# Shaping a minibinder against a Thermotogota thiamine-binding protein

The target is a thiamine-binding protein domain-containing protein from Thermotogota, possibly represented here by a single domain. Its site combines an exposed β-strand edge with the face of a neighbouring helix.

Target sequence: MAKITCSIKFLPLVASDTATVYALVDEAINIIKNSGLKYLVGPSETTVEGEFEEIVELIKKIGLEMQDDCERFVLQASFDMKREGVTIDEKIRNYR

Starting 64-residue minibinder: GYSALVNNYFGEDDPDARTLNFTIFYEKSGRSSEDDAKDAIKILEAITDIVPNALGNVSAVIRV

Here is the predicted structure of the unmutated complex.
């Protein structure tokens, strides 16, 4: 199956200091880093590259793990898909 | 619990390209973590049932 990209953003919605919010965000990013998928950490989101079902499973894992550490959050995923596939390198080639 | 928004948009300059967005909202309540986890799974199954091969723009709200 062709690989696609997904930009994942974890947004803790808690009344906490900046350090606590950043620690929650770092926890979610570490789940992505340990997924085995190719990734690129951006300033606002982390983009992964993989098959659709692999990325959906990662999104599930993030939600399930973070619900025990964060009482309120938004988890946003934005997929870019083409029949022939999409890669991180292709998307950023003209903007590096 | 969990709820979600799903949107599917086709690319303006490439009709074979599309963007699919999931926005998943979580807020802990008086339910157990296990019950919340079951709801997360139901939401993801609903998302994959609604937009497995969407051919046009889709906008949906999913509640469990």

The binder's second strand pairs with the target's edge through backbone hydrogen bonds to target Phe73, Leu75, Ala77, Phe79 and Met81. Its helix lies along the target helix, from target Phe52 to Asp68. Below, residues belong to the binder unless marked as the target's.

All structures and binding outcomes here come from computational prediction, not measurement. Each round mutates the parent sequence, the best design so far, and is judged against it.

## The helix face and the paired strand

In round 1, Ala37 to Leu is predicted to be damaging. This helix alanine only grazes target Leu64 and Gln67, whereas leucine packs against target Leu64. A large nonpolar group may suit the nearby glutamine poorly, but the contacts show no clear penalty.

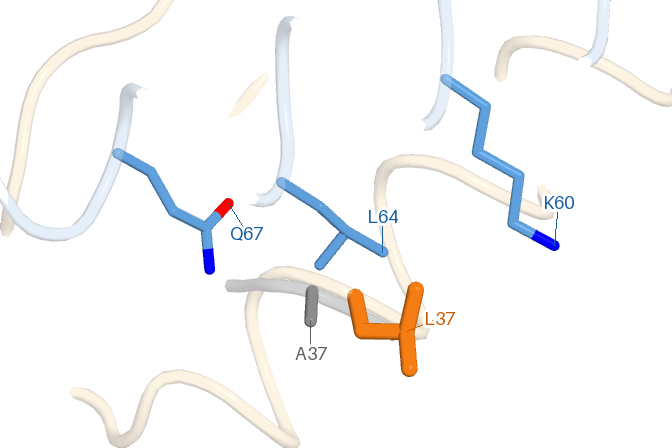
Ala37 to Leu, with the old side chain in gray, the new one in orange, and target Lys60, Leu64 and Gln67 in blue. The close-ups each come from a single predicted structure, whose polar contacts are dashed; the text counts only contacts that most of the models share.

Round 2 changes Phe22 to His, which is predicted to be severely damaging. From the middle of the paired strand, phenylalanine rests against target Ile59, Ala77 and Phe79. The histidine variant cannot be placed reliably on the target, plausibly because a polar ring is costly to bury among these hydrophobic residues.

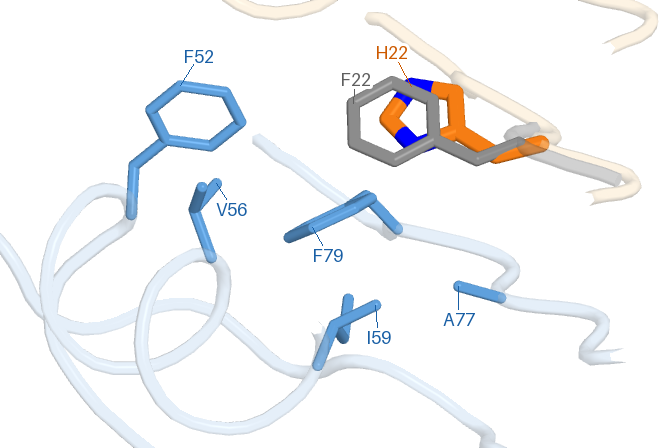
Phe22 to His, shown with target Ile59, Ala77 and Phe79.

Round 3 combines Phe22 to Ile with Ala40 to Leu, and the pair is predicted to be advantageous. Isoleucine keeps the backbone bond to target Ala77 but packs only against target Phe79. On the helix, Ala40 hardly reaches target Leu64, while leucine covers target Lys60, Gly63 and Leu64. Tyr2 and Ile24 also gain packing. Better hydrophobic filling is a likely reason, though neither mutation can be credited alone. Both enter the parent sequence.

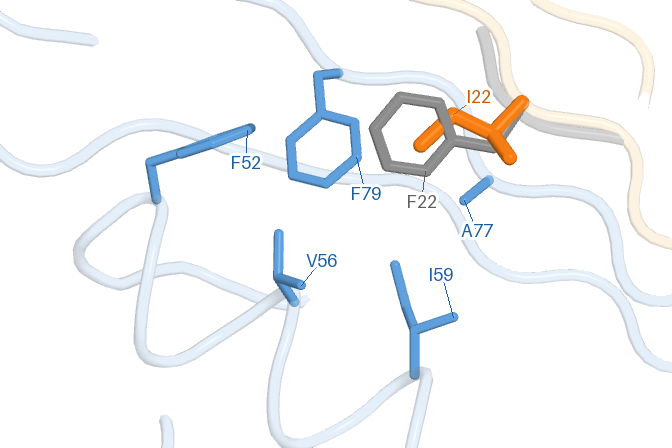
Phe22 to Ile, shown with target Ile59, Ala77 and Phe79.

Together, Tyr26 to Thr and Leu44 to Met are predicted to be severely damaging in round 4. The strand tyrosine lies against target Gln67, Glu71 and Phe73; threonine retains only the last, adding a hydrogen bond to its backbone. On the helix, methionine keeps leucine's contact with target Lys60 and adds target Ile59. Tyr2 and Ile24 lose contacts. Removing the ring may loosen this region, but methionine could share the blame.

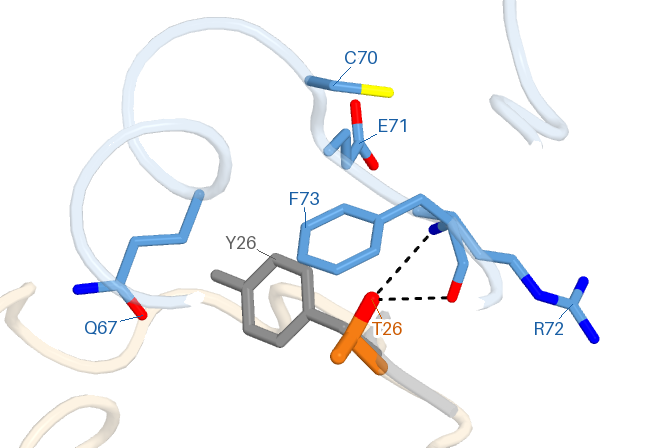
Tyr26 to Thr, beside target Gln67, Glu71 and Phe73.

## The first strand and the interface rim

Round 5 pairs Tyr2 to Trp with Thr48 to Ile, a combination predicted to be damaging. On the first strand, tyrosine hydrogen-bonds to target Gln67 and the backbone of target Gly63. Tryptophan packs in the same area but loses the bond to the glycine. On the helix, isoleucine keeps threonine's contact with target Val56 and loses target Phe52. Either loss could matter.

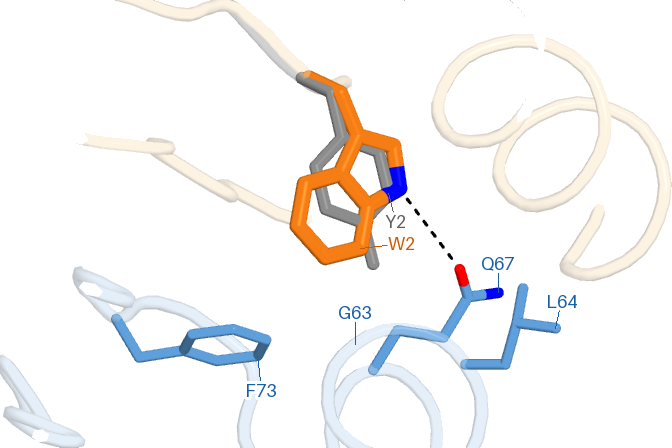
Tyr2 to Trp, near target Gly63, Gln67 and Phe73.

In round 6, Tyr2 to Asn with Arg18 to Met is predicted to be damaging. The short asparagine keeps only the hydrogen bond to target Gln67, and Ser33 loses its bonds to target Gln67 and Asp68. Methionine, on the paired strand, preserves arginine's contacts with target Met81. The lost ring, the lost charge or both may be responsible.

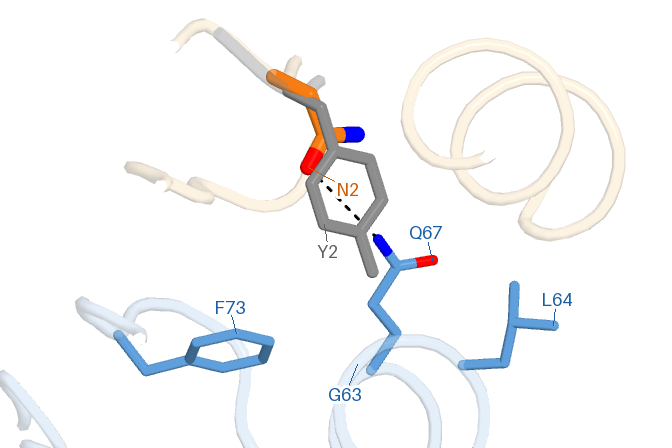
Tyr2 to Asn, near target Gly63, Gln67 and Phe73.

Pro52 to Tyr, in round 7, is predicted to be advantageous. Proline has no lasting target contact, whereas tyrosine hydrogen-bonds to target Glu53. That bond, and perhaps relief from proline's constraints on the helix, seems to outweigh some lost packing at Leu20 and Thr48. Tyr52 is carried forward.

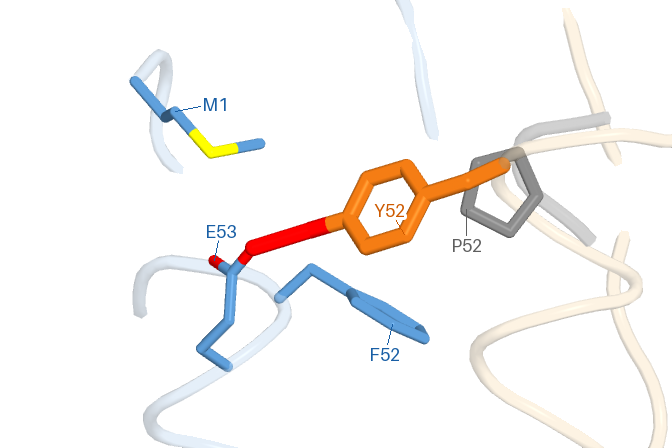
Binder Pro52 to Tyr, with target Met1, Phe52 and Glu53.

Round 8 changes Arg18 to Ile and is predicted to be damaging. Both residues pack against target Met81 and bond to its backbone, and the variant even gains packing elsewhere, so the contacts leave the result unexplained. Arginine's charge may be useful beside the binder's acidic loop.

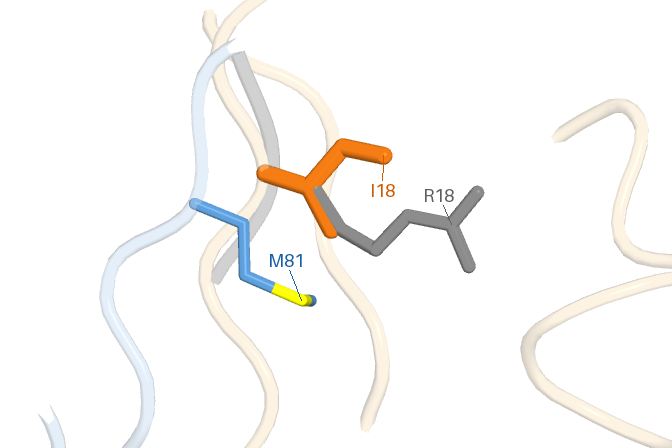
Arg18 to Ile, next to target Met81.

In round 9, Asn8 to Leu is predicted to be advantageous. This first-strand asparagine makes no persistent target contact, and leucine only brushes target Met81. A nonpolar neighbour may suit that methionine or steady the binder's fold, although so faint a contact explains little. Leu8 joins the parent sequence.

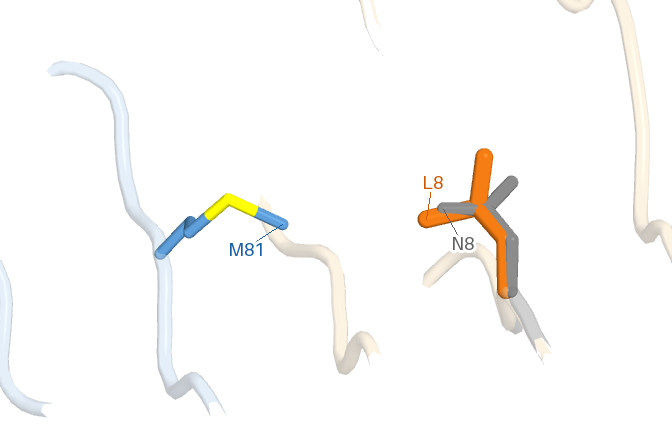
Asn8 to Leu, next to target Met81.

## Along the strand edge and its flanking helix

Round 10 brings Thr19 to Ile and Ala37 to Asp, which are predicted to be tolerated, with little net change. Strand position 19 stays in marginal contact. Unlike alanine, aspartate packs against target Leu64 and hydrogen-bonds to target Gln67, a bond leucine's side chain cannot offer. Ile24 and Ser33 each lose a contact, possibly cancelling the gain. Neither mutation is kept.

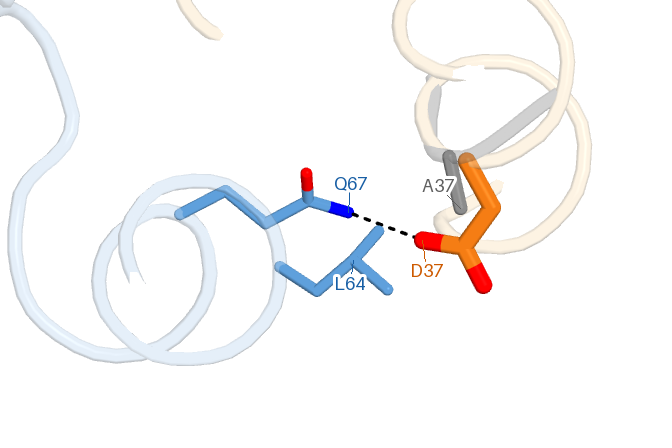
Ala37 to Asp, with target Leu64 and Gln67.

Leu20 to Phe is predicted to be severely damaging in round 11. From the paired strand, leucine nestles against target Phe52 and Phe79. Phenylalanine keeps both and adds target Met81, but Ile24 loses its packing against target Leu75. The bulkier ring may disturb how the strand sits, despite touching more of the target.

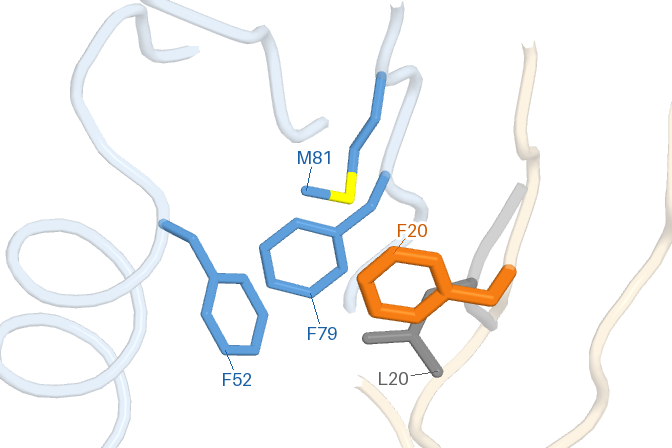
Leu20 to Phe, among target Phe52, Phe79 and Met81.

Round 12 shortens Glu27 to Asp, which is predicted to be tolerated, making no real difference. Both acids lie against target Arg72 at the strand's end, suggesting that either length suits this positive neighbour. The parent sequence keeps glutamate.

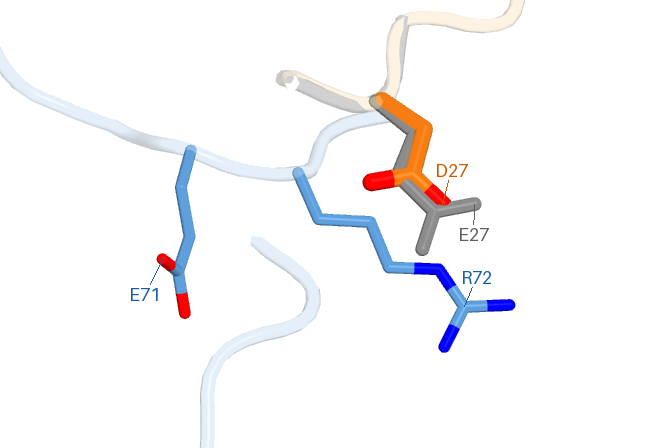
Glu27 to Asp, beside target Glu71 and Arg72.

In round 13, Arg18 to Val plus Glu27 to Asp is predicted to be damaging. Their respective contacts with target Met81 and Arg72 persist and offer no explanation. Since Asp27 alone is neutral, valine is the probable cause, echoing isoleucine at the same position.

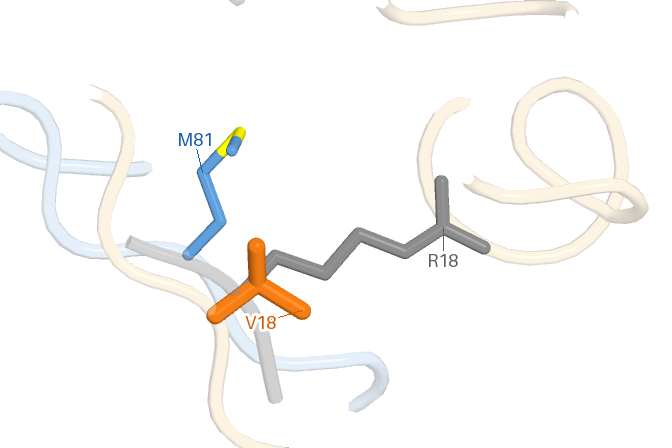
Arg18 to Val, next to target Met81.

Round 14 makes two helix mutations, Ile41 to Val and Thr48 to Ile, predicted to be tolerated without benefit. Either residue at 41 skims target Lys60, while Ile48 adds target Val56 to threonine's contact with target Phe52. This hints that tryptophan is the liability in round 5, although the parent sequence differs. Neither mutation is retained.

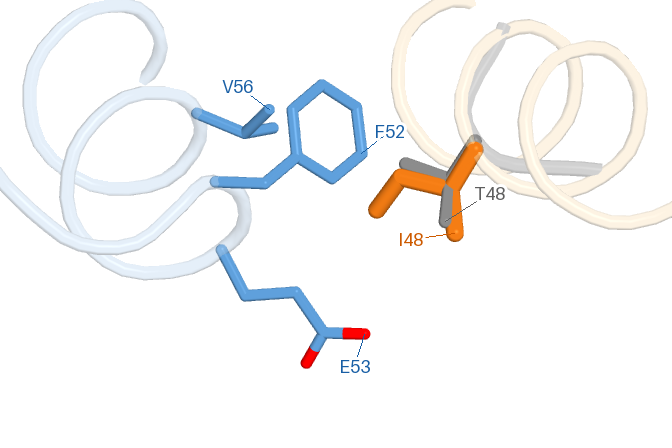
Thr48 to Ile, with target Phe52, Glu53 and Val56.

Tyr26 to His, in round 15, is predicted to be tolerated, roughly matching the parent sequence. Histidine gives up target Glu71 but still packs against target Gln67 and Phe73. Set beside the threonine variant, this suggests that a flat ring is the useful feature. Tyrosine stays.

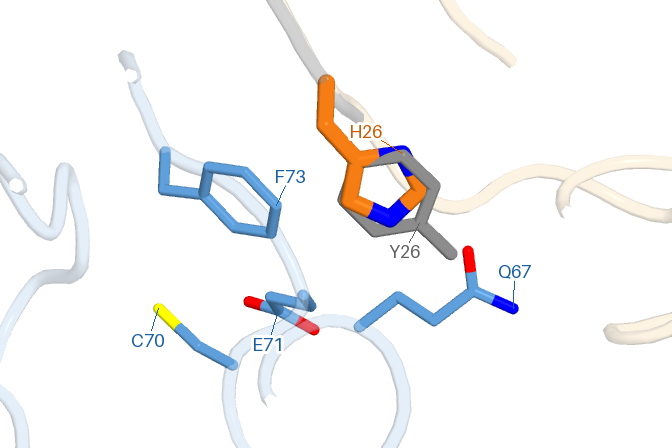
Tyr26 to His, beside target Gln67, Glu71 and Phe73.

In round 16, Leu20 to Tyr is predicted to be damaging. Like phenylalanine, tyrosine adds target Met81 to leucine's contacts while Ile24 loses packing against target Leu75. Excess bulk again seems likely, though it is unclear why tyrosine costs less.

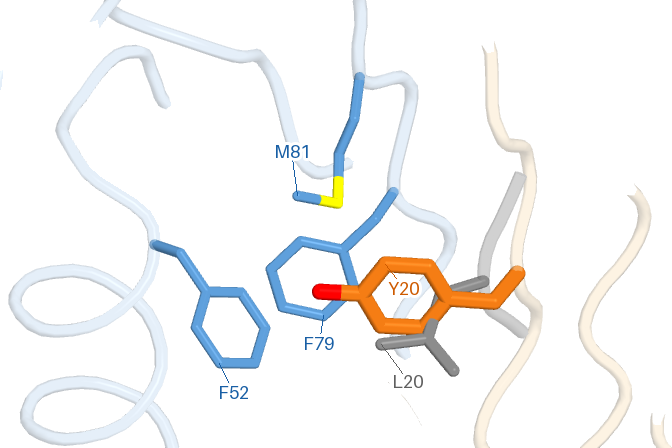
Leu20 to Tyr, among target Phe52, Phe79 and Met81.

## The acidic loop and the adjoining strand

Round 17 changes Asp14 to His, which is predicted to be tolerated, with no appreciable effect. The loop aspartate sits near the similarly charged target Glu84, while histidine forms no stable contact. Any repulsion is apparently minor, and Asp14 remains.

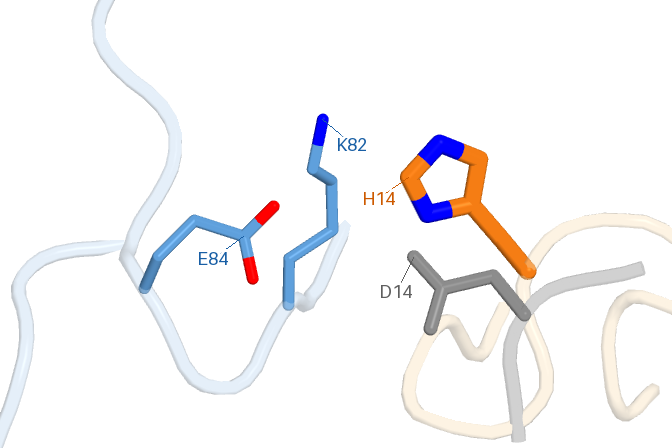
Asp14 to His, near target Lys82 and Glu84.

In round 18, Arg18 to Tyr is predicted to be severely damaging. Tyrosine preserves the contacts with target Met81 and adds packing against target Arg83, so the contacts do not account for the drop. Every replacement tried here removes a positive charge, a possible common cause.

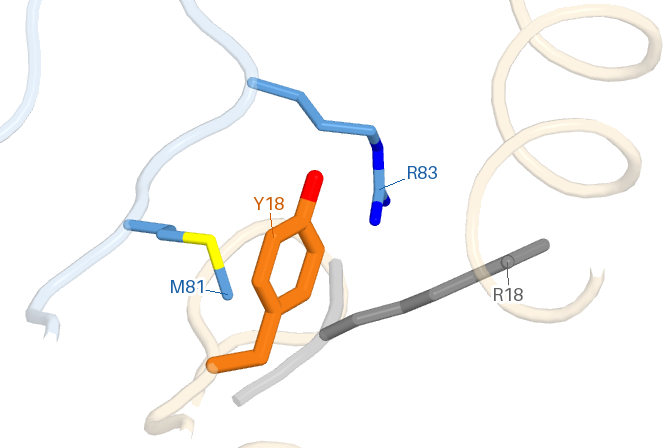
Arg18 to Tyr, with target Met81 and Arg83.

## The whole interface

The best design is the parent sequence established in round 9, carrying Asn8 to Leu, Phe22 to Ile, Ala40 to Leu and Pro52 to Tyr. Together these are predicted to be strongly advantageous over the start, with a confidently modelled interface.

Final sequence: GYSALVNLYFGEDDPDARTLNITIFYEKSGRSSEDDAKDLIKILEAITDIVYNALGNVSAVIRV

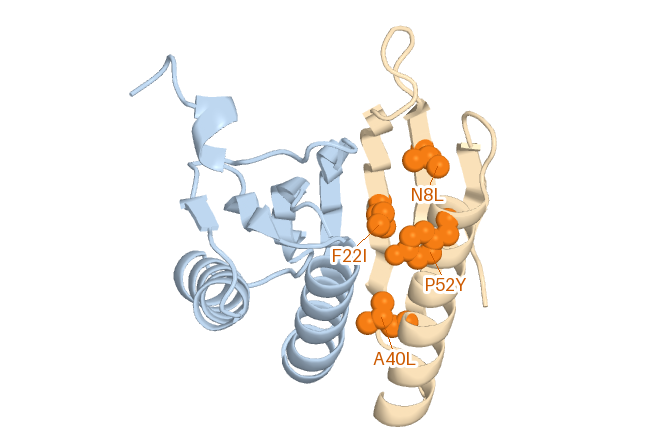
The final complex, with the target in pale blue, the binder in pale orange and side chains that differ from the start as orange spheres.

The predictions favor a binder that pairs its backbone with the target's strand edge through positions 18, 20, 22, 24 and 26. Along that strand they prefer arginine at 18, leucine at 20, hydrophobic residues at 22 and 24, and a ring at 26, with either acid accepted at 27. Around it they favor Tyr2 reaching target Gly63 and Gln67, Leu8 near target Met81, Leu40 against the target helix in combination with Ile22, and Tyr52 bonding to target Glu53.

They disfavor histidine at 22, aromatic bulk at 20, leucine at 37 and hydrophobic or aromatic replacements for Arg18, even where such changes add contacts.